# Side-chain changes in a minibinder against an anti-sigma factor antagonist

The starting design is an 81-residue minibinder that lays two helices against a largely helical face of its target, an anti-sigma factor antagonist from Chloroflexota.

Target sequence: MITLKHYPVSEKSAVVVMGGQLDADGCRQIELPLWEIIQQYPGSQLVIDLTYVNYLSSFAVGFLVEACGTVMQYGGKMSISNPQPHVYETLYLNGADMVIPIYESYKAALADGQYS

Starting binder: KKKKKKVKLLIIAIDLAFDDGRDYFKEFIKEAKRKGLNPSVIKLLKKWMEAMKKRKKEIKKALKKDDEEEEEKKKKKKKKQ

This is the structural model for those sequences.
Amino acid sequence: MITLKHYPVSEKSAVVVMGGQLDADGCRQIELPLWEIIQQYPGSQLVIDLTYVNYLSSFAVGFLVEACGTVMQYGGKMSISNPQPHVYETLYLNGADMVIPIYESYKAALADGQYS
Amino acid sequence: KKKKKKVKLLIIAIDLAFDDGRDYFKEFIKEAKRKGLNPSVIKLLKKWMEAMKKRKKEIKKALKKDDEEEEEKKKKKKKKQ
């Protein structure tokens, strides 16, 4: 139903790939695993890739903002990559783009974080 | 009529999304306080609430402006009769 995987890219960057329905129930299922992933990459750039997320609720926006704050607490940066159009619409309507950077791909996110 | 109904439905959808986000913001703040008040999390959640308010206002303003411009064109067409 909901999937969560992570892939290191460098010593200071990783991509976290989410899949399925990211609603309140889905977020609660991955809350602890996501927190554990964040702790593995202190001071790092984490890109949350939404390629395989087919639904995102308003609760999930708050969940991602909370995760972003947690990443910052450990000295890192979080961004979102590759949301489907309807997922991006939910992010946009909830103002998420004003709080979390959103990119077309994880490679674009990594490139911007390197030379911002 | 059909275009005005679509704009009205969009405004209602925006209001519903904001109400949902506001309710969940309260839940996330409450949970953060129970977990020991992580300052980075609380700061970002508050920034998110302000962002939601700003986005709602921007979209509603843009939708209303489109309606006003359409009404202006109709009035100008009438005057050229």

From the binder's first helix, Tyr24 and Phe28 gather around target Phe59, while Lys35 pairs with target Glu31. The second helix sets Leu44, Leu45 and Trp48 against target Val65, then runs on to bring Arg55 up to target Asp97. Every structure and binding effect here comes from computation, not from laboratory measurement.

Each trial changes binder residues in the baseline, the best design so far, which at first is the starting design.

## Trial 1: p.Val41Gln/p.Arg55Phe

Both changes lie in the second helix. Val41 rests on target Glu66, Gly69 and Thr70. Arg55 lies along target Tyr92, Leu93 and Met98, with a hydrogen bond to the Tyr92 backbone and a salt bridge to Asp97.

The variant is expected to be a much weaker binder, and it has no reliable placement on the target. Phenylalanine cannot replace the salt bridge, and glutamine may fit valine's compact site poorly; either could be responsible.

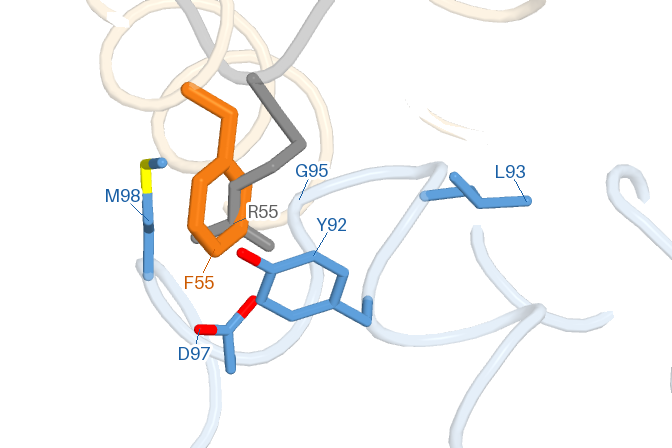
Binder p.Arg55Phe, overlaid on the baseline pose near target Tyr92, Asp97 and Met98, with the old side chain gray, the new one orange and target residues blue. Each close-up shows one of several predicted models, with close polar atoms joined by dashes; the discussion ignores those that don't recur across predictions.

## Trial 2: p.Leu44Val/p.Trp48Val

In the middle of the interface, Leu44 covers target Val65, Cys68, Gly69, Met72 and Val99. A turn later, Trp48 sits on target Val61, Gly62 and Val65 and hydrogen-bonds to the Asn94 backbone.

The predicted effect is strongly negative, with no dependable pose. The valines are probably too short to fill this hydrophobic surface, and neither has a side-chain hydrogen-bond donor.

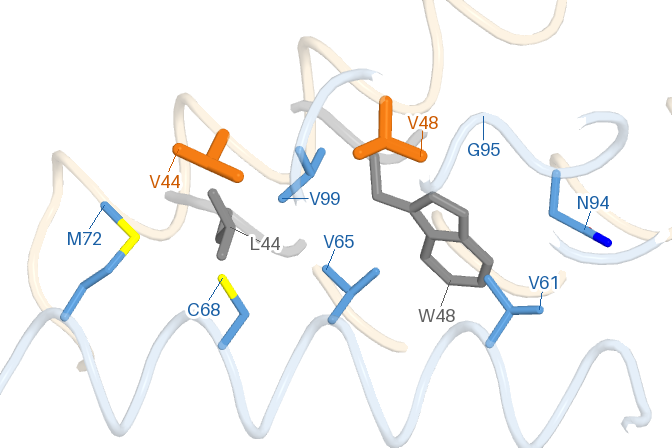
Binder p.Leu44Val/p.Trp48Val with target Val61, Val65, Met72 and Asn94.

## Trial 3: p.Ser40Tyr/p.Ala51Asn

These are small residues of the second helix: Ser40 meets target Gly69, Met72 and Gln73, and Ala51 meets target Gly95 and Met98.

This is a far poorer predicted binder, whose contacts cannot be assigned. Crowding is plausible, since both larger side chains face target glycines, where the chains can approach closely.

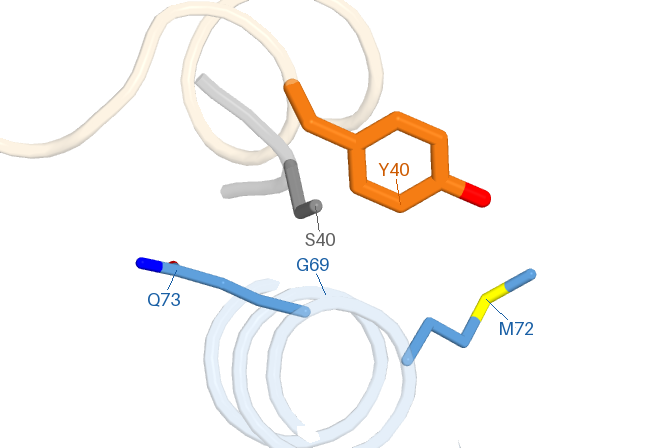
Binder p.Ser40Tyr beside target Gly69, Met72 and Gln73.

## Trial 4: p.Phe28Met/p.Ala51Pro

Phe28, on the first helix, spans target Phe59, Gly62, Phe63 and Glu66. Ala51 is tucked against target Gly95 and Met98.

The pair is computed to be highly unfavorable, and no convincing complex emerges. Proline may distort the second helix, while methionine gives up a flat aromatic face.

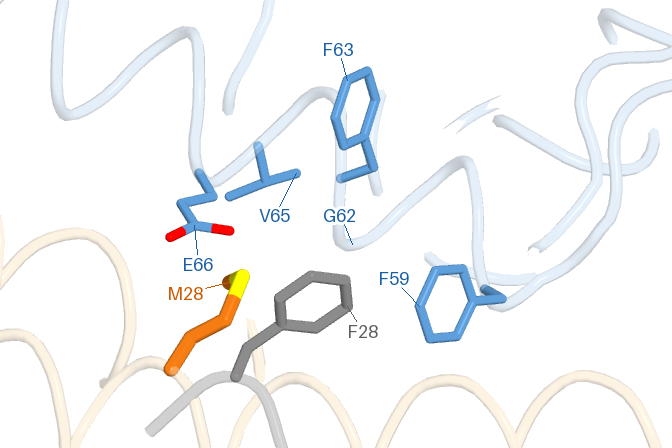
Binder p.Phe28Met among target Phe59, Gly62, Phe63 and Glu66.

## Trial 5: p.Pro39Met/p.Arg55Met

Pro39, at the start of the second helix, only grazes target Gln73. Arg55 holds the salt bridge to target Asp97.

A much weaker binder is expected, and its position is uncertain. Methionine keeps much of arginine's length without its charge, which suggests that packing alone is insufficient there, although losing the proline could also matter.

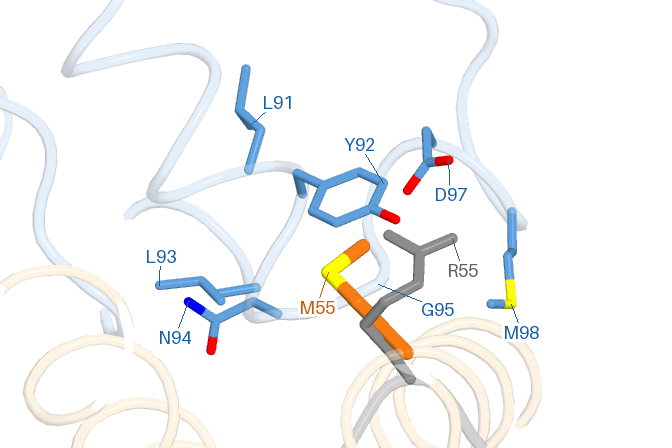
Binder p.Arg55Met, overlaid on the baseline pose by target Tyr92, Leu93 and Asp97.

## Trial 6: p.Asp20Ser/p.Phe28Leu

On the first helix, Asp20 brushes target Ser58, and Phe28 leans on target Phe59 and Phe63.

The predicted effect is negative, leaving no trustworthy pose to inspect. Leucine is still hydrophobic, but it may match those aromatic neighbors less well than a ring does.

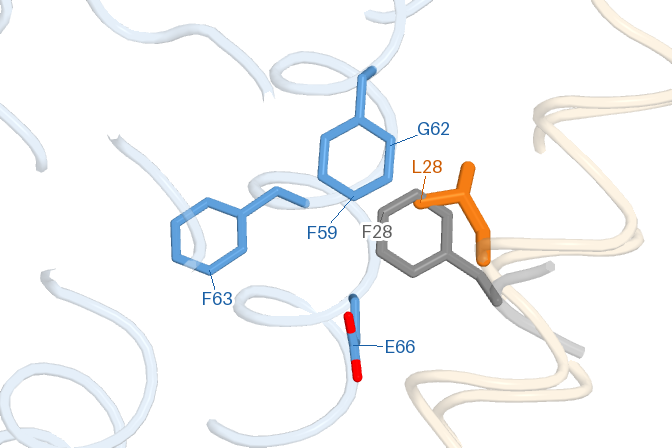
Binder p.Phe28Leu with target Phe59, Gly62, Phe63 and Glu66.

## Trial 7: p.Ser40Glu/p.Glu58Asp

Ser40 faces target Gly69, Met72 and Gln73. Farther along the same helix, Glu58 has only marginal contact with target Met98.

The result is a poorer predicted binder with no well-defined placement. A carboxylate beside target Met72 may be costly to desolvate, and aspartate generally supports a helix less well than glutamate.

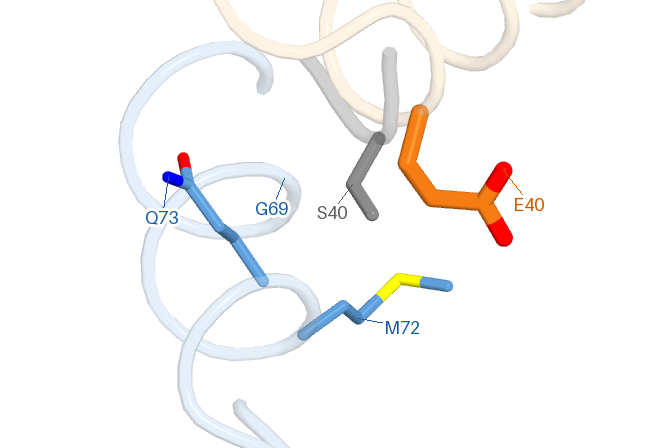
Binder p.Ser40Glu facing target Gly69, Met72 and Gln73.

## Trial 8: p.Ala17Met/p.Phe28Met

Ala17, on the first helix, just reaches target Ser58 and Asn94. Phe28 occupies the patch around target Phe59 and Phe63.

This combination is computed to be unfavorable. Met17 merely skims target Ser58, and Met28 makes no persistent contact. Binder Tyr24 and Ser40 lose some packing, though Asn38 gains a backbone hydrogen bond to target Gln73 and Trp48 reaches target Val99. The vacated aromatic patch is a likely cost.

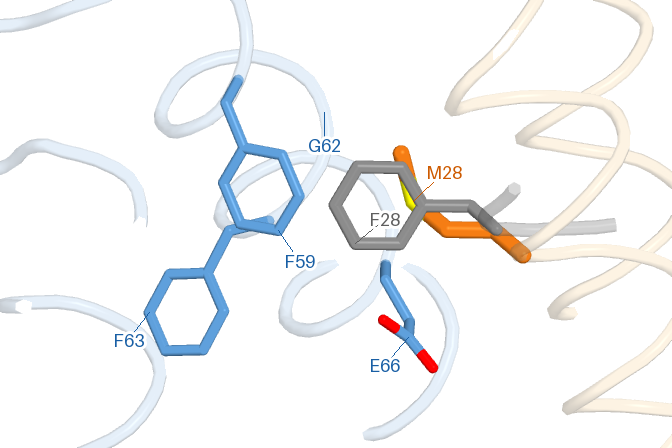
Binder p.Phe28Met near target Phe59, Gly62, Phe63 and Glu66.

## Trial 9: p.Lys47Phe/p.Arg55Asn

Lys47, on the second helix, lightly touches target Met98 and Val99, while Arg55 extends to target Tyr92 and Asp97.

The variant is expected to bind far more weakly, and it cannot be placed with confidence. Asparagine is polar but short and neutral, so it is probably a poor partner for target Asp97. The phenylalanine's share is unknown.

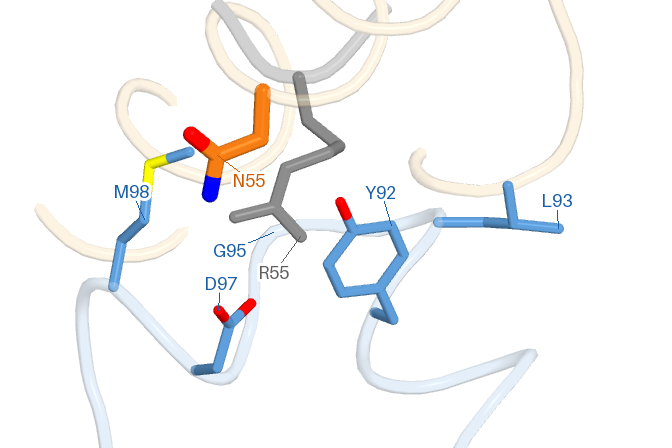
Binder p.Arg55Asn, overlaid on the baseline pose beside target Tyr92, Asp97 and Met98.

## Trial 10: p.Trp48Gly/p.Arg55Met

Trp48 links the target's Val61–Val65 stretch to its Asn94 backbone, and Arg55 pairs with target Asp97.

Here the predicted effect is large and negative, with no credible bound arrangement. Removing both the indole and the charge plausibly strips out major anchors, and glycine may also loosen the helix.

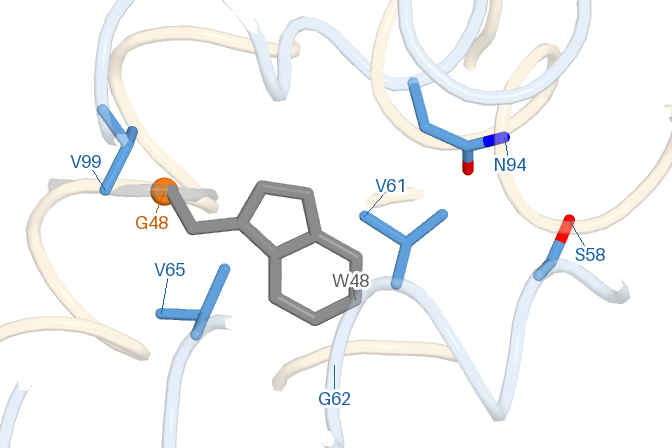
Binder p.Trp48Gly, overlaid on the baseline pose with target Val61, Gly62, Val65 and Asn94.

## Trial 11: p.Ser40Leu/p.Leu44Trp

Ser40 and Leu44 sit a turn apart and share target Gly69 and Met72, with Leu44 also reaching target Val65, Cys68 and Val99.

The variant is a poorer predicted binder, and its pose is unresolved. Tryptophan may overfill the leucine site, although its effect cannot be separated from that of Leu40.

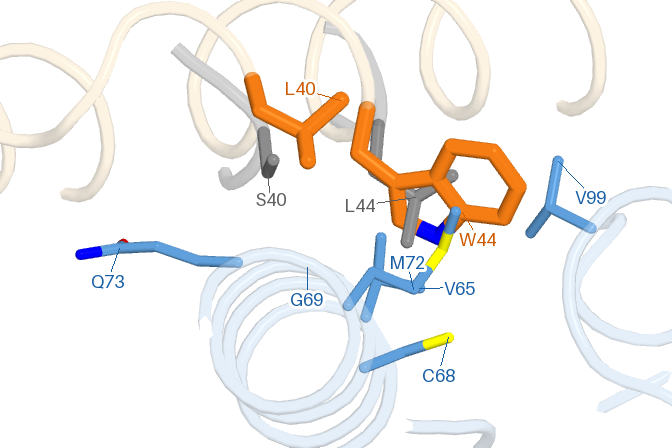
Binder p.Ser40Leu/p.Leu44Trp against target Val65, Cys68, Gly69 and Met72.

## Trial 12: p.Ala13Lys/p.Arg55Lys

Ala13, on the first helix, has no lasting contact with the target. Arg55 engages target Tyr92, Leu93, Asp97 and Met98.

This design is expected to be a much stronger binder and becomes the baseline. Lys13 lies against target Glu89 and Leu93 and forms a salt bridge with the glutamate. Lys55 keeps arginine's packing and salt bridge, though not its backbone hydrogen bond. Binder Ala17 now meets target Leu93, while Ser40 eases away from target Gly69 and Gln73. The likely benefit is adding a charge pair while preserving the existing one, but neither change is tested alone.

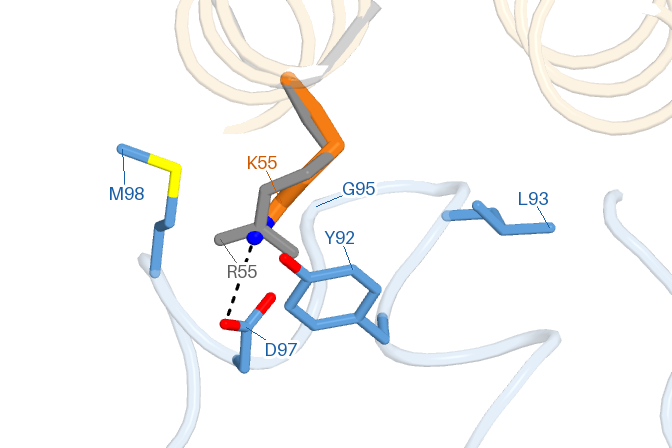
Binder p.Arg55Lys with target Tyr92, Leu93, Asp97 and Met98.

## Trial 13: p.Leu10Asp/p.Ser40Ile

In this baseline, loop residue Leu10 rests on target Leu93, and Ser40 scarcely reaches target Gly69 and Gln73.

The pair is computed to be favorable and is carried forward with the two lysines. Ile40 settles against target Met72, whereas Asp10 has no stable target contact. The new hydrophobic packing may outweigh what the loop gives up. Leucine at position 40 came with a different partner change and baseline, so it offers no clean comparison.

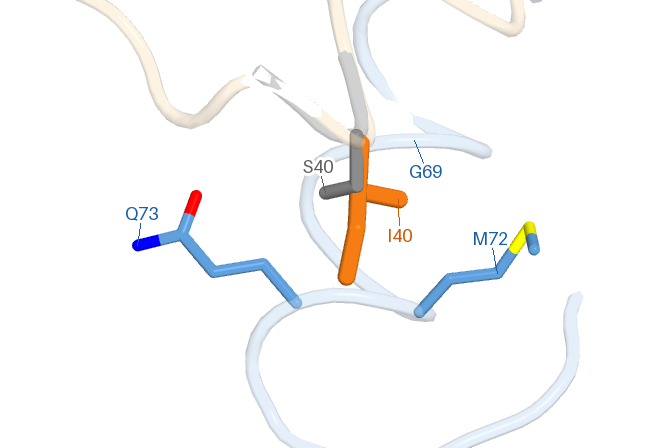
Binder p.Ser40Ile beside target Gly69, Met72 and Gln73.

## Trial 14: p.Trp48Leu/p.Met49Ala

Trp48 still covers target Val61, Gly62 and Val65 and bonds to the Asn94 backbone. Its neighbor Met49 makes no consistent target contact.

A far poorer predicted binder results. Leu48 touches target Val61, Val65 and Val99, but the hydrogen bond is gone and the pose shifts. Binder Leu44 loses target Val65 and Met72, and Ala17 loses target Leu93. The indole probably helps position the whole binder, though Met49 could also support the fold.

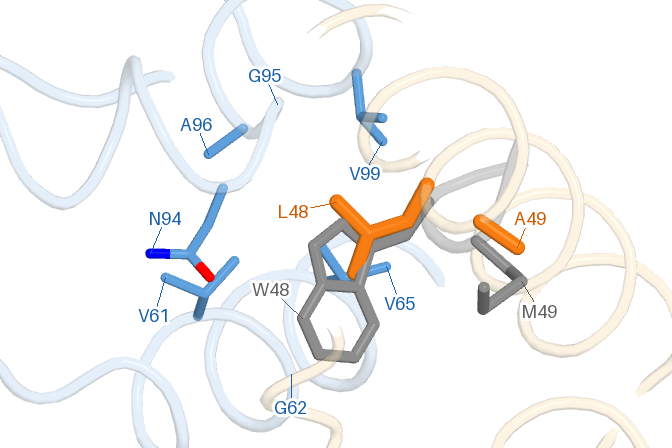
Binder p.Trp48Leu/p.Met49Ala with target Val61, Val65, Asn94 and Val99.

## Trial 15: p.Asp20Ala/p.Asn38His

Asp20 is in glancing contact with target Ser58. Asn38, in the loop between the binder's helices, lies against target Gln73.

The predicted effect is strongly negative, yet both new residues keep those contacts. Elsewhere, binder Ala51 loses target Gly95 and Lys55 loses target Leu93, while Lys35 gains a salt bridge to target Glu66 and Trp48 reaches target Val99. These exchanges do not explain so large a penalty.

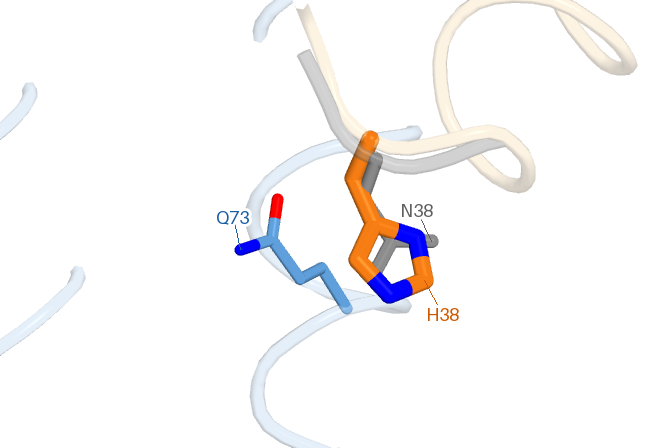
Binder p.Asn38His next to target Gln73.

## Trial 16: p.Val41Thr/p.Met52Ile

On the second helix, Val41 contacts target Glu66 and Gly69, and Met52 contacts target Asn94.

The changes are computed to be very unfavorable. Thr41 retains only target Glu66, and Ile52 hardly reaches target Asn94. The binder shifts, gaining contacts through Asn38 and Trp48 but losing its Lys13 salt bridge and some packing by Ala17 and Tyr24. Added polarity at 41 or shorter reach at 52 may alter how the helices seat.

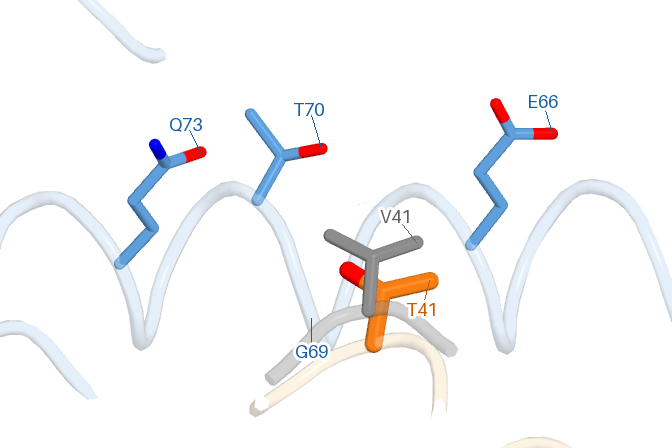
Binder p.Val41Thr with target Glu66, Gly69, Thr70 and Gln73.

## Trial 17: p.Ile14Met/p.Glu31Arg

On the first helix, Ile14 just brushes target Leu93, and the binder's Glu31 has no regular target partner.

The variant is expected to be a much weaker binder. Even so, Met14 packs against target Leu93, Arg31 forms salt bridges with the target's Glu31 and Glu66, and binder Lys35 also pairs with that Glu66. Only the contact of binder Lys55 with target Leu93 is lost, so the contacts leave this outcome unexplained.

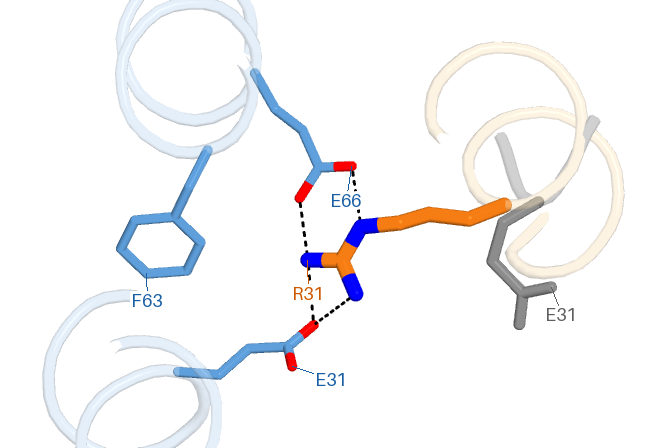
Binder p.Glu31Arg near target Glu31, Phe63 and Glu66.

## The final design and what the target wants

The best design is that of trial 13, carrying p.Leu10Asp/p.Ala13Lys/p.Ser40Ile/p.Arg55Lys. It is a far better predicted binder than the start, with a confidently modelled interface.

Final binder: KKKKKKVKLDIIKIDLAFDDGRDYFKEFIKEAKRKGLNPIVIKLLKKWMEAMKKKKKEIKKALKKDDEEEEEKKKKKKKKQ

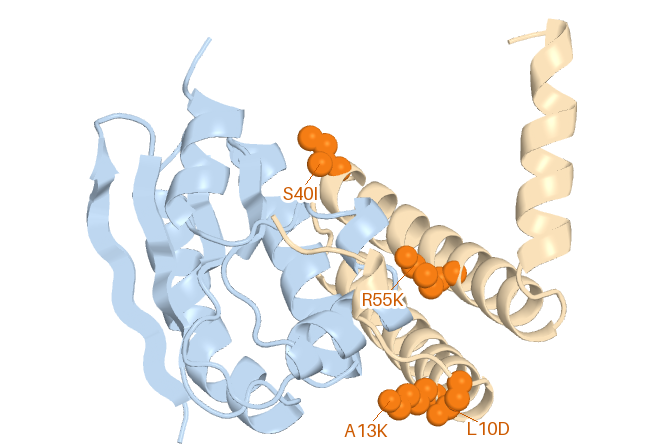
The whole final complex, with the target pale blue, the binder pale orange and side chains that differ from the start as orange spheres.

The predictions favor a closely fitted hydrophobic center flanked by positive charges, though paired changes make each single-position preference an inference. At the center, they favor binder Trp48, which both covers target Val61, Gly62 and Val65 and bonds to the Asn94 backbone. Around it belong a medium-sized Leu44 against target Val65 and Met72, and an aromatic Phe28 against target Phe59 and Phe63.

Toward the edges, the favored design uses long, positive side chains: Lys13 for target Glu89, Lys55 for target Asp97, and the unvaried Lys35 for target Glu31. Binder Ile40 supplies a hydrophobic partner for target Met72, while compact Val41, small Ala51 and flexible Met52 complete the fit.

The predictions argue against neutralizing binder position 55, shrinking Trp48, removing the ring at 28, resizing Leu44, or putting a larger residue or proline at 51. They also caution against judging a design by added salt bridges alone, since the variant with Arg31 gains them and is still a much poorer predicted binder.